The target is a protease inhibitor from Pseudonocardiaceae.

Target sequence: MELKVSDGPTGSVVARTRYLYCDPTGGNHPHGTGACHDLDVAHGNLESLPGAPGKPCPGLYAPVKVTALGDWRGQPVYFNRTYRNQCVLRISTGPVFQF

Starting nanobody (VHH), numbered sequentially along the chain: QVQLQESGGGLVQAGGSLRLSCAASGSLSDDNLMGWYRQAPGKEREFVAGISWSGSTVYADSVKGRFTISRDNAKNTVYLQMNSLKPEDTAVYYCAVIDESGVGNLNNIDAGQAYWGQGTQVTVSS

Folding the sequences together gives this model.
Amino acid sequence: MELKVSDGPTGSVVARTRYLYCDPTGGNHPHGTGACHDLDVAHGNLESLPGAPGKPCPGLYAPVKVTALGDWRGQPVYFNRTYRNQCVLRISTGPVFQF
Amino acid sequence: QVQLQESGGGLVQAGGSLRLSCAASGSLSDDNLMGWYRQAPGKEREFVAGISWSGSTVYADSVKGRFTISRDNAKNTVYLQMNSLKPEDTAVYYCAVIDESGVGNLNNIDAGQAYWGQGTQVTVSS
């Protein structure tokens, strides 16, 4: 599964891409084991990721766009969402887009 | 606005091959997924294959190992190489650019979540 994170109010100012394999965990994701666990909990539905417990997020508007593309156990998956800031991204998605 | 032009469809015998092309014009984001859906008579439109700008691919199970999607980013063009064609591959093939926001399972997207081409007919005779 290809995962991409793009920063900035102007869109693709900085983009980072990681490849994540699960069963077994592989690729170049810095938090692959945790990311694979959370994807398994959500049954591959990135809308349903458990996220991470954390401090309340600031109201800062510093948008971050994320995408995912690939196969989860035979199901073709594409996810595309913009989050208000990095903190909201972390709370909503946990380790999956932490790179 | 995005416009899509498909080409390469036609009539072919079972076991044969075809290569579809889709040229995109207009304002495309690097993050848009480009791909192919198909619709057989009396059936719902189904996902066939998709490719990201970085070249990562995803395929429907029914076409894995037989179809190969590729893209030329300089031309904003995607290609679908269809090998070992079967009569059940007969359909109108639509190029699509997925227009974002929480899509999830590609097998069940709403029509408004993508830009669509006019379609090209592929007919596989037995």
């Amino acid at each position: 599964m290809e995962l991409k994170v793009s920063d900035g109010p102007t869109g693709s100012v900085v983009a980072r891409t990681r490849y994540l394999y699960c069963d077994p965990t592989g690729g170049n994701h810095p938090h692959g084991t945790g990311a694979c666990h959370d994807l398994d909990v959500a049954h591959g539905n990135l809308e349903s990721l458990p996220g991470a417990p954390g401090k309340p997020c600031p109201g800062l508007y510093a948008p971050v766009k994320v995408t995912a593309l690939g196969d989860w156990r035979g199901q073709p998956v594409y996810f595309n969402r913009t989050y208000r800031n990095q903190c909201v991204l972390r709370i909503s998605t946990g380790p999956v887009f932490q790179f | 606005q995005v416009q899509l032009q498909e080409s390469g469809g036609g009539l072919v015998q079972a076991g044969g091959s075809l290569r579809l092309s889709c040229a995109a014009s207009g304002s495309l984001s690097d993050d848009n997924l480009m791909g192919w859906y198909r619709q057989a008579p009396g059936k719902e439109r189904e996902f066939v294959a998709g490719i990201s700008w970085s070249g990562s691919t995803v395929y429907a199970d029914s076409v894995k190992g037989r179809f190969t999607i590729s893209r030329d980013n300089a031309k904003n063009t995607v290609y679908l190489q269809m090998n070992s064609l079967k009569p059940e591959d007969t359909a109108v093939y639509y190029c699509a650019v997925i227009d974002e926001s929480g899509v999830g399972n590609l097998n069940n997207i709403d029509a408004g979540q993508a830009y669509w081409g006019q379609g090209t007919q592929v007919t596989v005779s037995s």

All structures and outcomes here are computed rather than measured, and real binding may differ.

## Mutant 1: CDR2 and CDR3

As a result of Ser52Leu + Asp110Arg, the nanobody's predicted affinity increases. In CDR2, Ser52 only grazes target Glu2 and Leu69, whereas leucine settles against target Leu69. Position 110, in CDR3, makes no lasting contact with either charge. The new hydrophobic pairing is the likelier explanation, although neither mutation is tested alone. This mutant becomes the parent, the design on which further mutations are made.

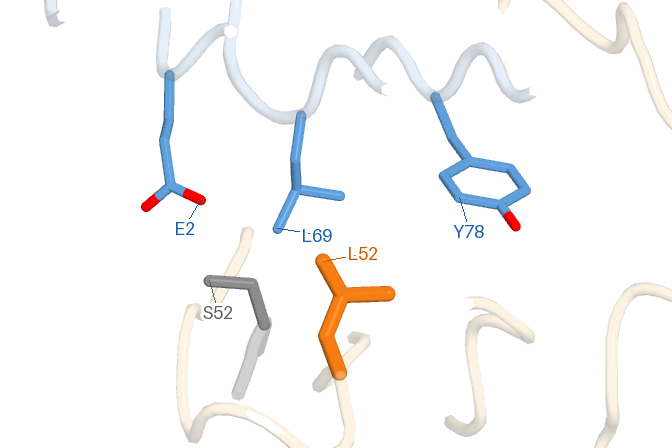
Ser52Leu, with the old side chain in gray, the new one in orange, and target Glu2, Leu69 and Tyr78 in blue. The close-ups each come from a single predicted structure, whose polar contacts are dashed; the text goes by what most predictions agree on, which may be fewer bonds.

## Mutant 2: CDR1 and CDR3

Asp31Glu + Asn107Tyr vs. the parent: weaker predicted binding. In CDR1, Glu31 keeps the aspartate's salt bridge to target Lys65 and adds one to target Lys4. In CDR3, Tyr107 rests against target Pro76, which asparagine only brushes. Elsewhere, binder Gly102 loses its backbone hydrogen bond to target Asn80, and binder Leu106 leaves target Val77. The larger side chains may gain their contacts at the expense of CDR3's fit.

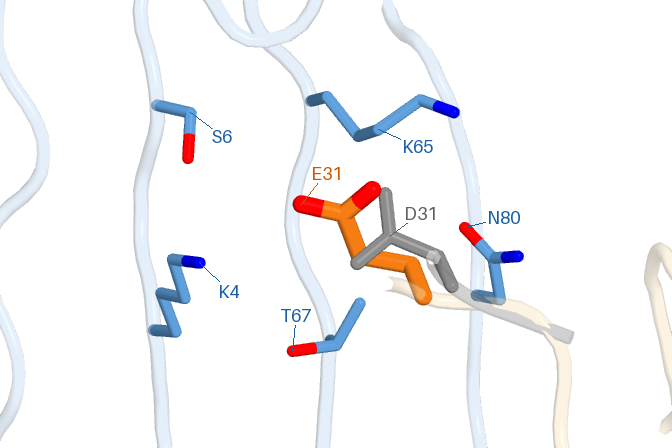
Asp31Glu beside target Lys4, Lys65, Thr67 and Asn80.

## Mutant 3: Positions 104 and 106

Within the binder, the Gly104Asp + Leu106Phe change greatly decreases predicted affinity for the target. In the parent, these CDR3 residues pair backbone to backbone with target Tyr78 and Pro76, respectively, and the leucine lies along target Pro76, Val77 and Tyr78. The mutant cannot be placed reliably on the target. Added charge or bulk may disrupt the close strand pairing.

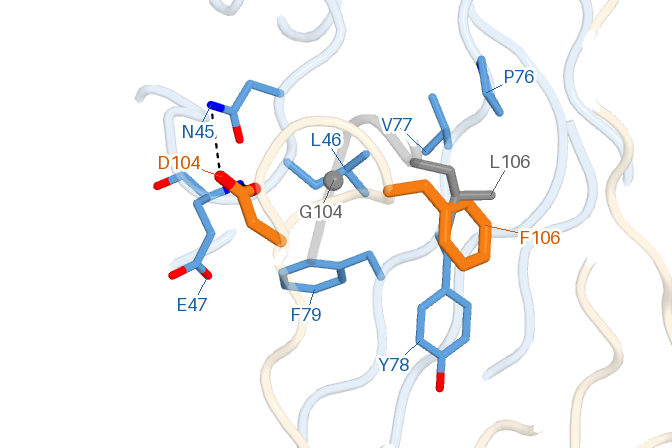
Gly104Asp + Leu106Phe near target Glu47, Pro76, Val77, Tyr78 and Phe79.

## Mutant 4: Position 31

With Asp31Ser, predicted affinity holds. Aspartate forms a salt bridge with target Lys65 and lies against target Thr67. Serine instead hydrogen-bonds to target Lys65 and Asn80, keeping the backbone bond to target Tyr78, while binder Val103 gains a backbone hydrogen bond to target Glu47. The charge at position 31 thus appears replaceable. The parent is kept.

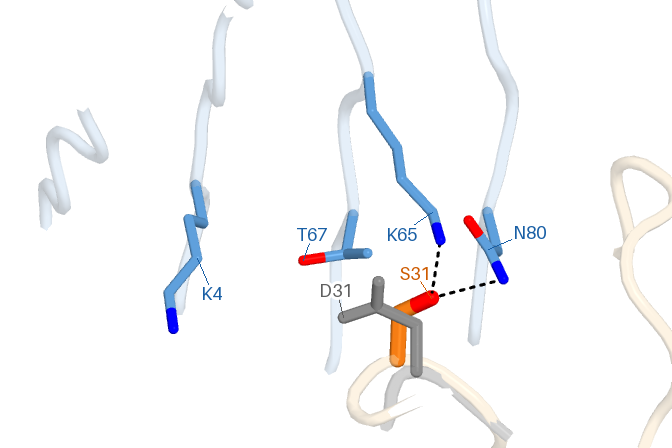
Asp31Ser with target Lys4, Lys65, Thr67 and Asn80.

## Mutant 5: Positions 31 and 98

Compared with the parent, Asp31Glu + Ile98Gly is predicted to bind more weakly. Here Glu31 still touches target Lys65, but the salt bridge and the contact with target Thr67 disappear. In CDR3, glycine removes the isoleucine side chain that leans on target Tyr78. Binder Leu52 now reaches that ring, apparently without making up the difference. Either mutation could be responsible.

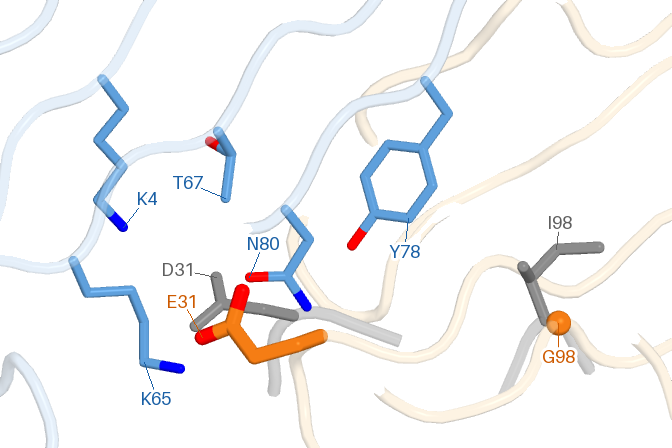
Asp31Glu + Ile98Gly near target Lys65, Thr67, Tyr78 and Asn80.

## Mutant 6: Position 32

In the binder's CDR1, Asn32Asp increases modelled affinity. Asparagine skims target Tyr78, and aspartate only skims target Tyr78 and Asn80, so direct contacts explain little. In CDR3, Ile98 gains a backbone hydrogen bond to target Tyr78, Glu100 meets target Asn80, and Val103 meets target Glu47, although Gly102 loses its backbone bond to target Asn80. The benefit may come from reseating that loop. This mutant becomes the parent.

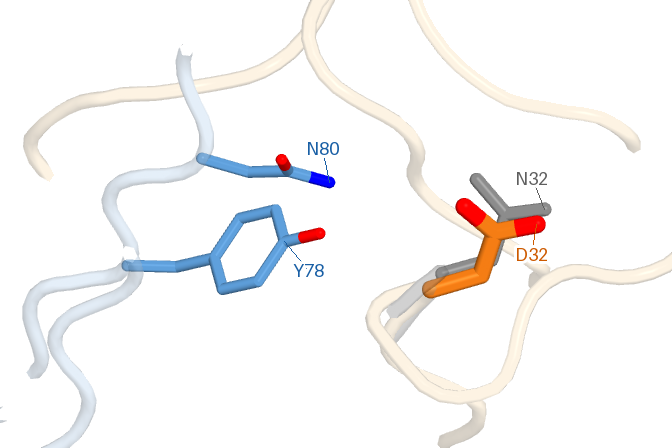
Asn32Asp beside target Tyr78 and Asn80.

## Mutant 7: Two valines

As a result of Val58Gly + Val103Ala, expected affinity decreases. Val58 in CDR2 covers target Leu69, Gly70 and Pro76, while glycine scarcely reaches that leucine. Val103 in CDR3 spans target Glu47, Tyr78, Phe79 and Asn80, of which alanine retains only Phe79. Both mutations remove nonpolar surface from the interface, which probably explains the loss, though their shares are unknown.

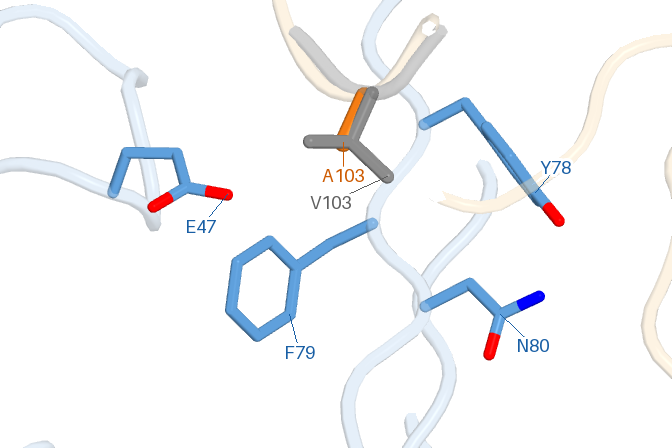
Val103Ala with target Glu47, Tyr78, Phe79 and Asn80.

## Mutant 8: Positions 33 and 107

Leu33Asn + Asn107Phe vs. the parent: far weaker predicted binding. In the parent, Leu33 of CDR1 sits against target Leu69 and Tyr78, while Asn107 hydrogen-bonds to target Gln75 and touches target Pro76. No dependable binding geometry emerges for the mutant. A polar amide plausibly suits the hydrophobic patch poorly, and a phenylalanine side chain cannot supply the hydrogen bond.

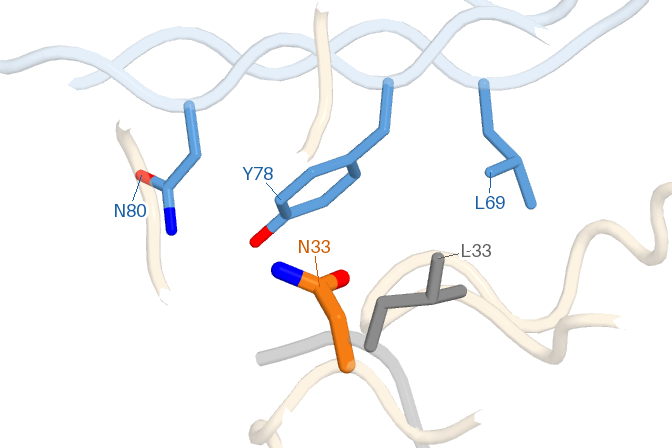
Leu33Asn, with the mutant laid onto the parent's pose, near target Leu69, Tyr78 and Asn80.

## Mutant 9: Position 104

Within the binder, the Gly104Leu change decreases predicted affinity. The backbone pairing with target Tyr78 survives, but the leucine side chain finds no partner. Binder Asp31 and Ile98 lose backbone hydrogen bonds to target Asn80 and Tyr78, respectively. Binder Glu100 also leaves target Asn80, although binder Gly102 regains its bond there. Accommodating the side chain seems to shift the surrounding loops.

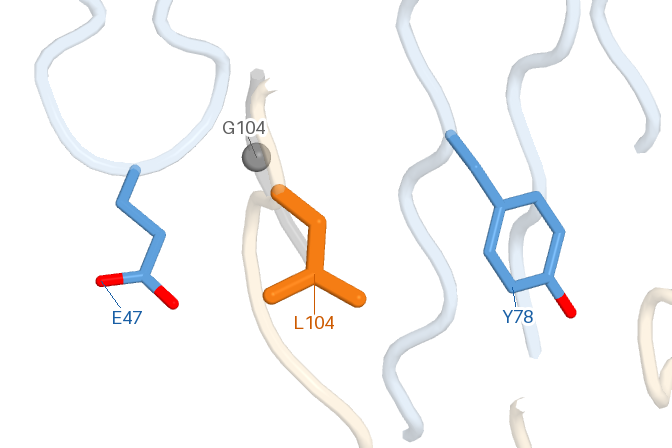
Gly104Leu beside target Glu47 and Tyr78.

## Mutant 10: Positions 108 and 113

With Asn108Leu + Gln113Leu, computed affinity falls. Neither CDR3 position holds a contact with the target before or after mutation. Yet binder Leu33, Glu100 and Val103 lose touch with target Leu69, Asn80 and Glu47, respectively. Replacing polar amides with hydrophobic groups may alter the loop's shape, but the contacts do not show how.

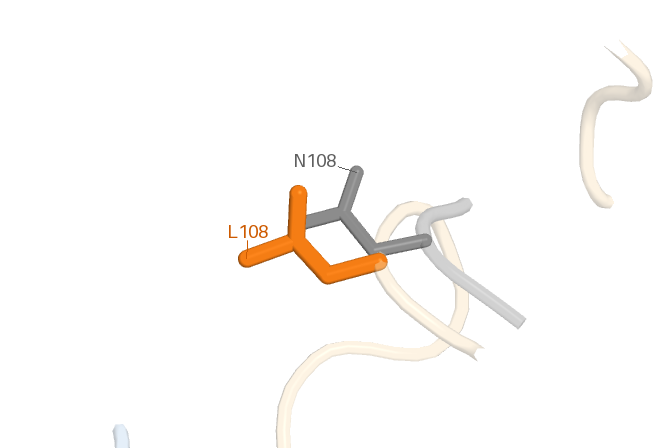
Asn108Leu, with no target residue close enough to be drawn.

## Mutant 11: Positions 52 and 98

Against the parent, Leu52Phe + Ile98Pro is predicted to be much weaker. The parent's Leu52 adjoins target Leu69, and its Ile98 engages target Tyr78 through both side chain and backbone. The mutant's position on the target is too uncertain to assign contacts. Phenylalanine may crowd the patch, while proline restricts the backbone and removes its amide hydrogen, possibly distorting the base of CDR3.

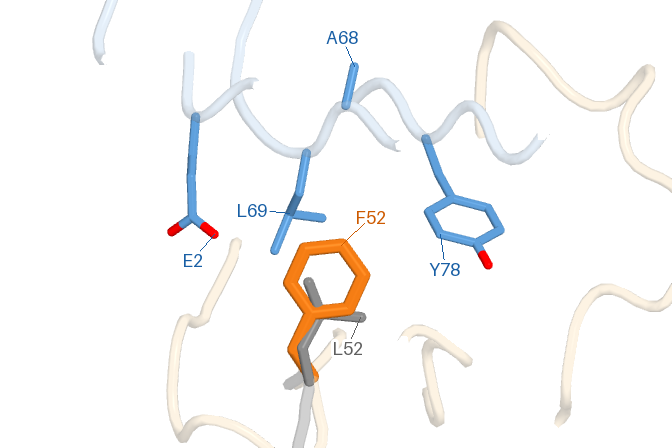
Leu52Phe with target Glu2, Ala68, Leu69 and Tyr78.

## Mutant 12: Positions 31 and 54

Within the binder, the Asp31Gly + Ser54Gly change increases predicted affinity. Gly31 gives up a salt bridge to target Lys4 and contacts with target Lys65 and Thr67, but keeps the backbone hydrogen bonds to target Tyr78 and Asn80. In CDR2, Gly54 sheds only a marginal contact with target Glu2.

Target Lys65 now forms a hydrogen bond with binder Ser29 and a salt bridge with binder Asp30, suggesting that removing a side chain lets its neighbours reach the lysine. Binder Glu100 also gains target Arg81, while binder Leu106 loses target Val77. Both mutations pass into the new parent.

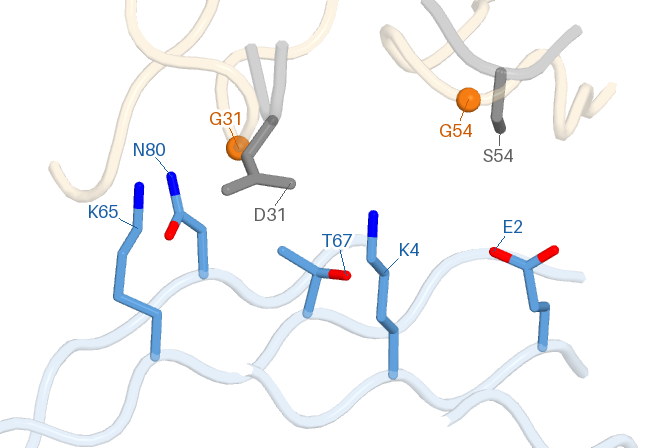
Asp31Gly + Ser54Gly near target Glu2, Lys4, Lys65, Thr67 and Asn80.

## Mutant 13: Positions 31 and 101

As a result of Gly31Asp + Ser101Gly, modelled affinity decreases. Asp31 recovers its contacts with target Lys4, Lys65 and Thr67. In CDR3, Gly101 pairs with the backbone of target Asn80, whereas serine has no stable contact. However, binder Ser29 and Asp30 release target Lys65, and binder Val103 leaves target Glu47. These losses appear to outweigh the gains.

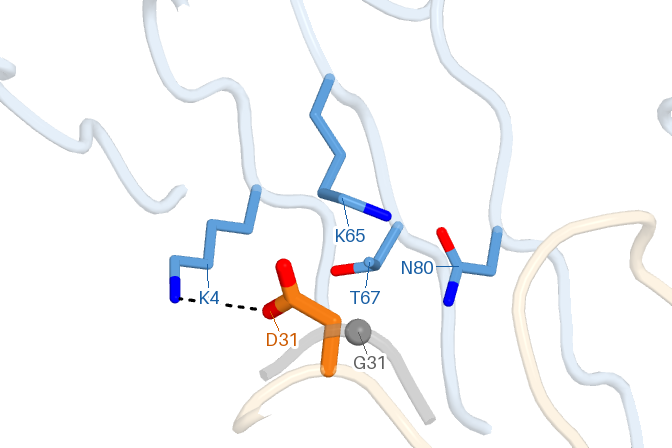
Gly31Asp beside target Lys4, Lys65, Thr67 and Asn80.

## Mutant 14: Position 31 alone

Gly31Asp vs. the parent: weaker predicted binding. Aspartate adds salt bridges to target Lys4 and Lys65, but binder Asp30 loses its own to the latter. This reversion isolates position 31 and shows that glycine is preferred in this background. The lysine may be better approached from position 30, so counting salt bridges is a poor guide.

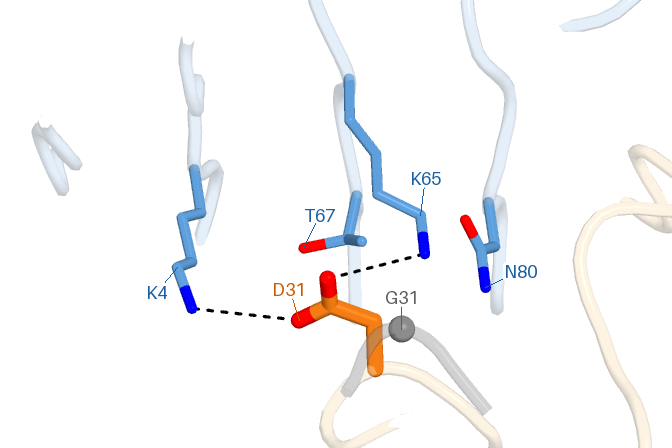
Gly31Asp with target Lys4, Lys65, Thr67 and Asn80.

## Mutant 15: Positions 31 and 111

In the binder, Gly31Asp + Ala111Pro sharply decreases expected affinity. Asp31 again takes target Lys65 from binder Asp30, and binder Glu100 and Val103 lose target Arg81 and Glu47, respectively. Position 111 in CDR3 makes no persistent contact as either residue. Because the drop exceeds that of Gly31Asp alone, proline probably adds a penalty, perhaps by constraining the loop.

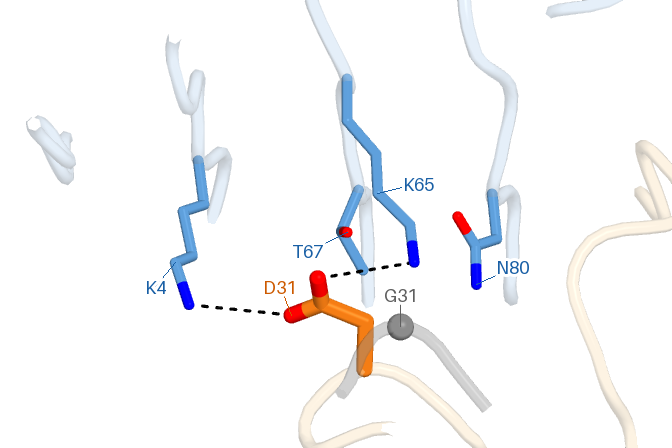
Gly31Asp near target Lys4, Lys65, Thr67 and Asn80.

## Mutant 16: Position 101 alone

As a result of Ser101Gly, predicted affinity decreases. Glycine again gains a backbone bond to target Asn80, while binder Glu100 reaches target Thr82 and binder Leu33 adds a backbone bond to target Tyr78. In exchange, binder Asp30 loses its salt bridge to target Lys65, and binder Val103 lifts off target Glu47 and Tyr78. A more flexible loop may settle where new hydrogen bonds cannot repay those losses.

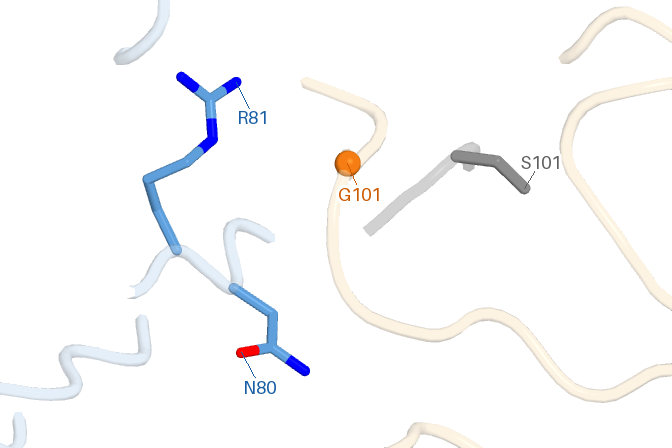
Ser101Gly beside target Asn80 and Arg81.

## The resulting design

Mutant 12 is the best overall, carrying Asp31Gly + Asn32Asp + Ser52Leu + Ser54Gly + Asp110Arg. It is predicted to bind far better than the starting nanobody, with moderate confidence in the modelled interface.

Final sequence: QVQLQESGGGLVQAGGSLRLSCAASGSLSDGDLMGWYRQAPGKEREFVAGILWGGSTVYADSVKGRFTISRDNAKNTVYLQMNSLKPEDTAVYYCAVIDESGVGNLNNIRAGQAYWGQGTQVTVSS

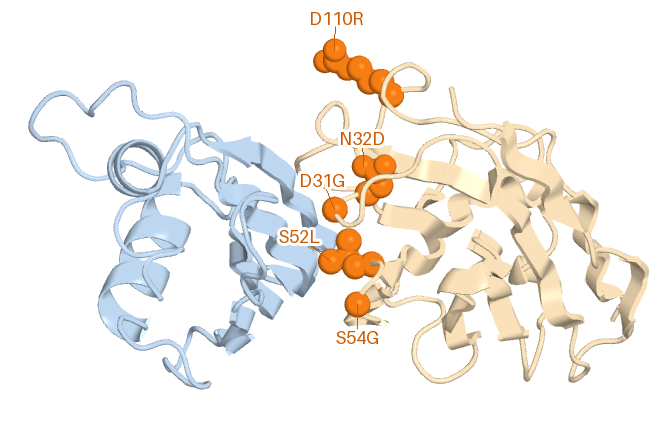
The whole final complex, with the target in pale blue, the binder in pale orange, and side chains that differ from the start as orange spheres.

## What this target wants from a binder

The predictions favor a CDR3 that pairs with the target strand from Pro76 to Tyr78 through the backbones of binder Gly104 and Leu106. Medium-sized aliphatic side chains surround this pairing: binder Leu33, Leu52 and Val58 cover target Leu69, while binder Leu33, Ile98, Val103 and Leu106 gather around target Tyr78. Framework Phe47 of the binder rests on target Pro76.

At the polar edges, the favored binder offers Asn105 and Asn107 to target Gln75, and Ser29 and Asp30 to target Lys65. Its Glu100 lies against target Asn80 and Arg81. Glycine at binder position 31, aspartate at 32 and serine at 101 appear to help indirectly, by positioning other residues.

The predictions argue against leucine at binder position 104, glycine at 101 and restoring aspartate at 31. Paired mutations also suggest, less certainly, avoiding smaller, polar or aromatic replacements for the aliphatic contacts, prolines at 98 or 111, and leucines at 108 and 113. A new contact is best judged together with the contacts it displaces.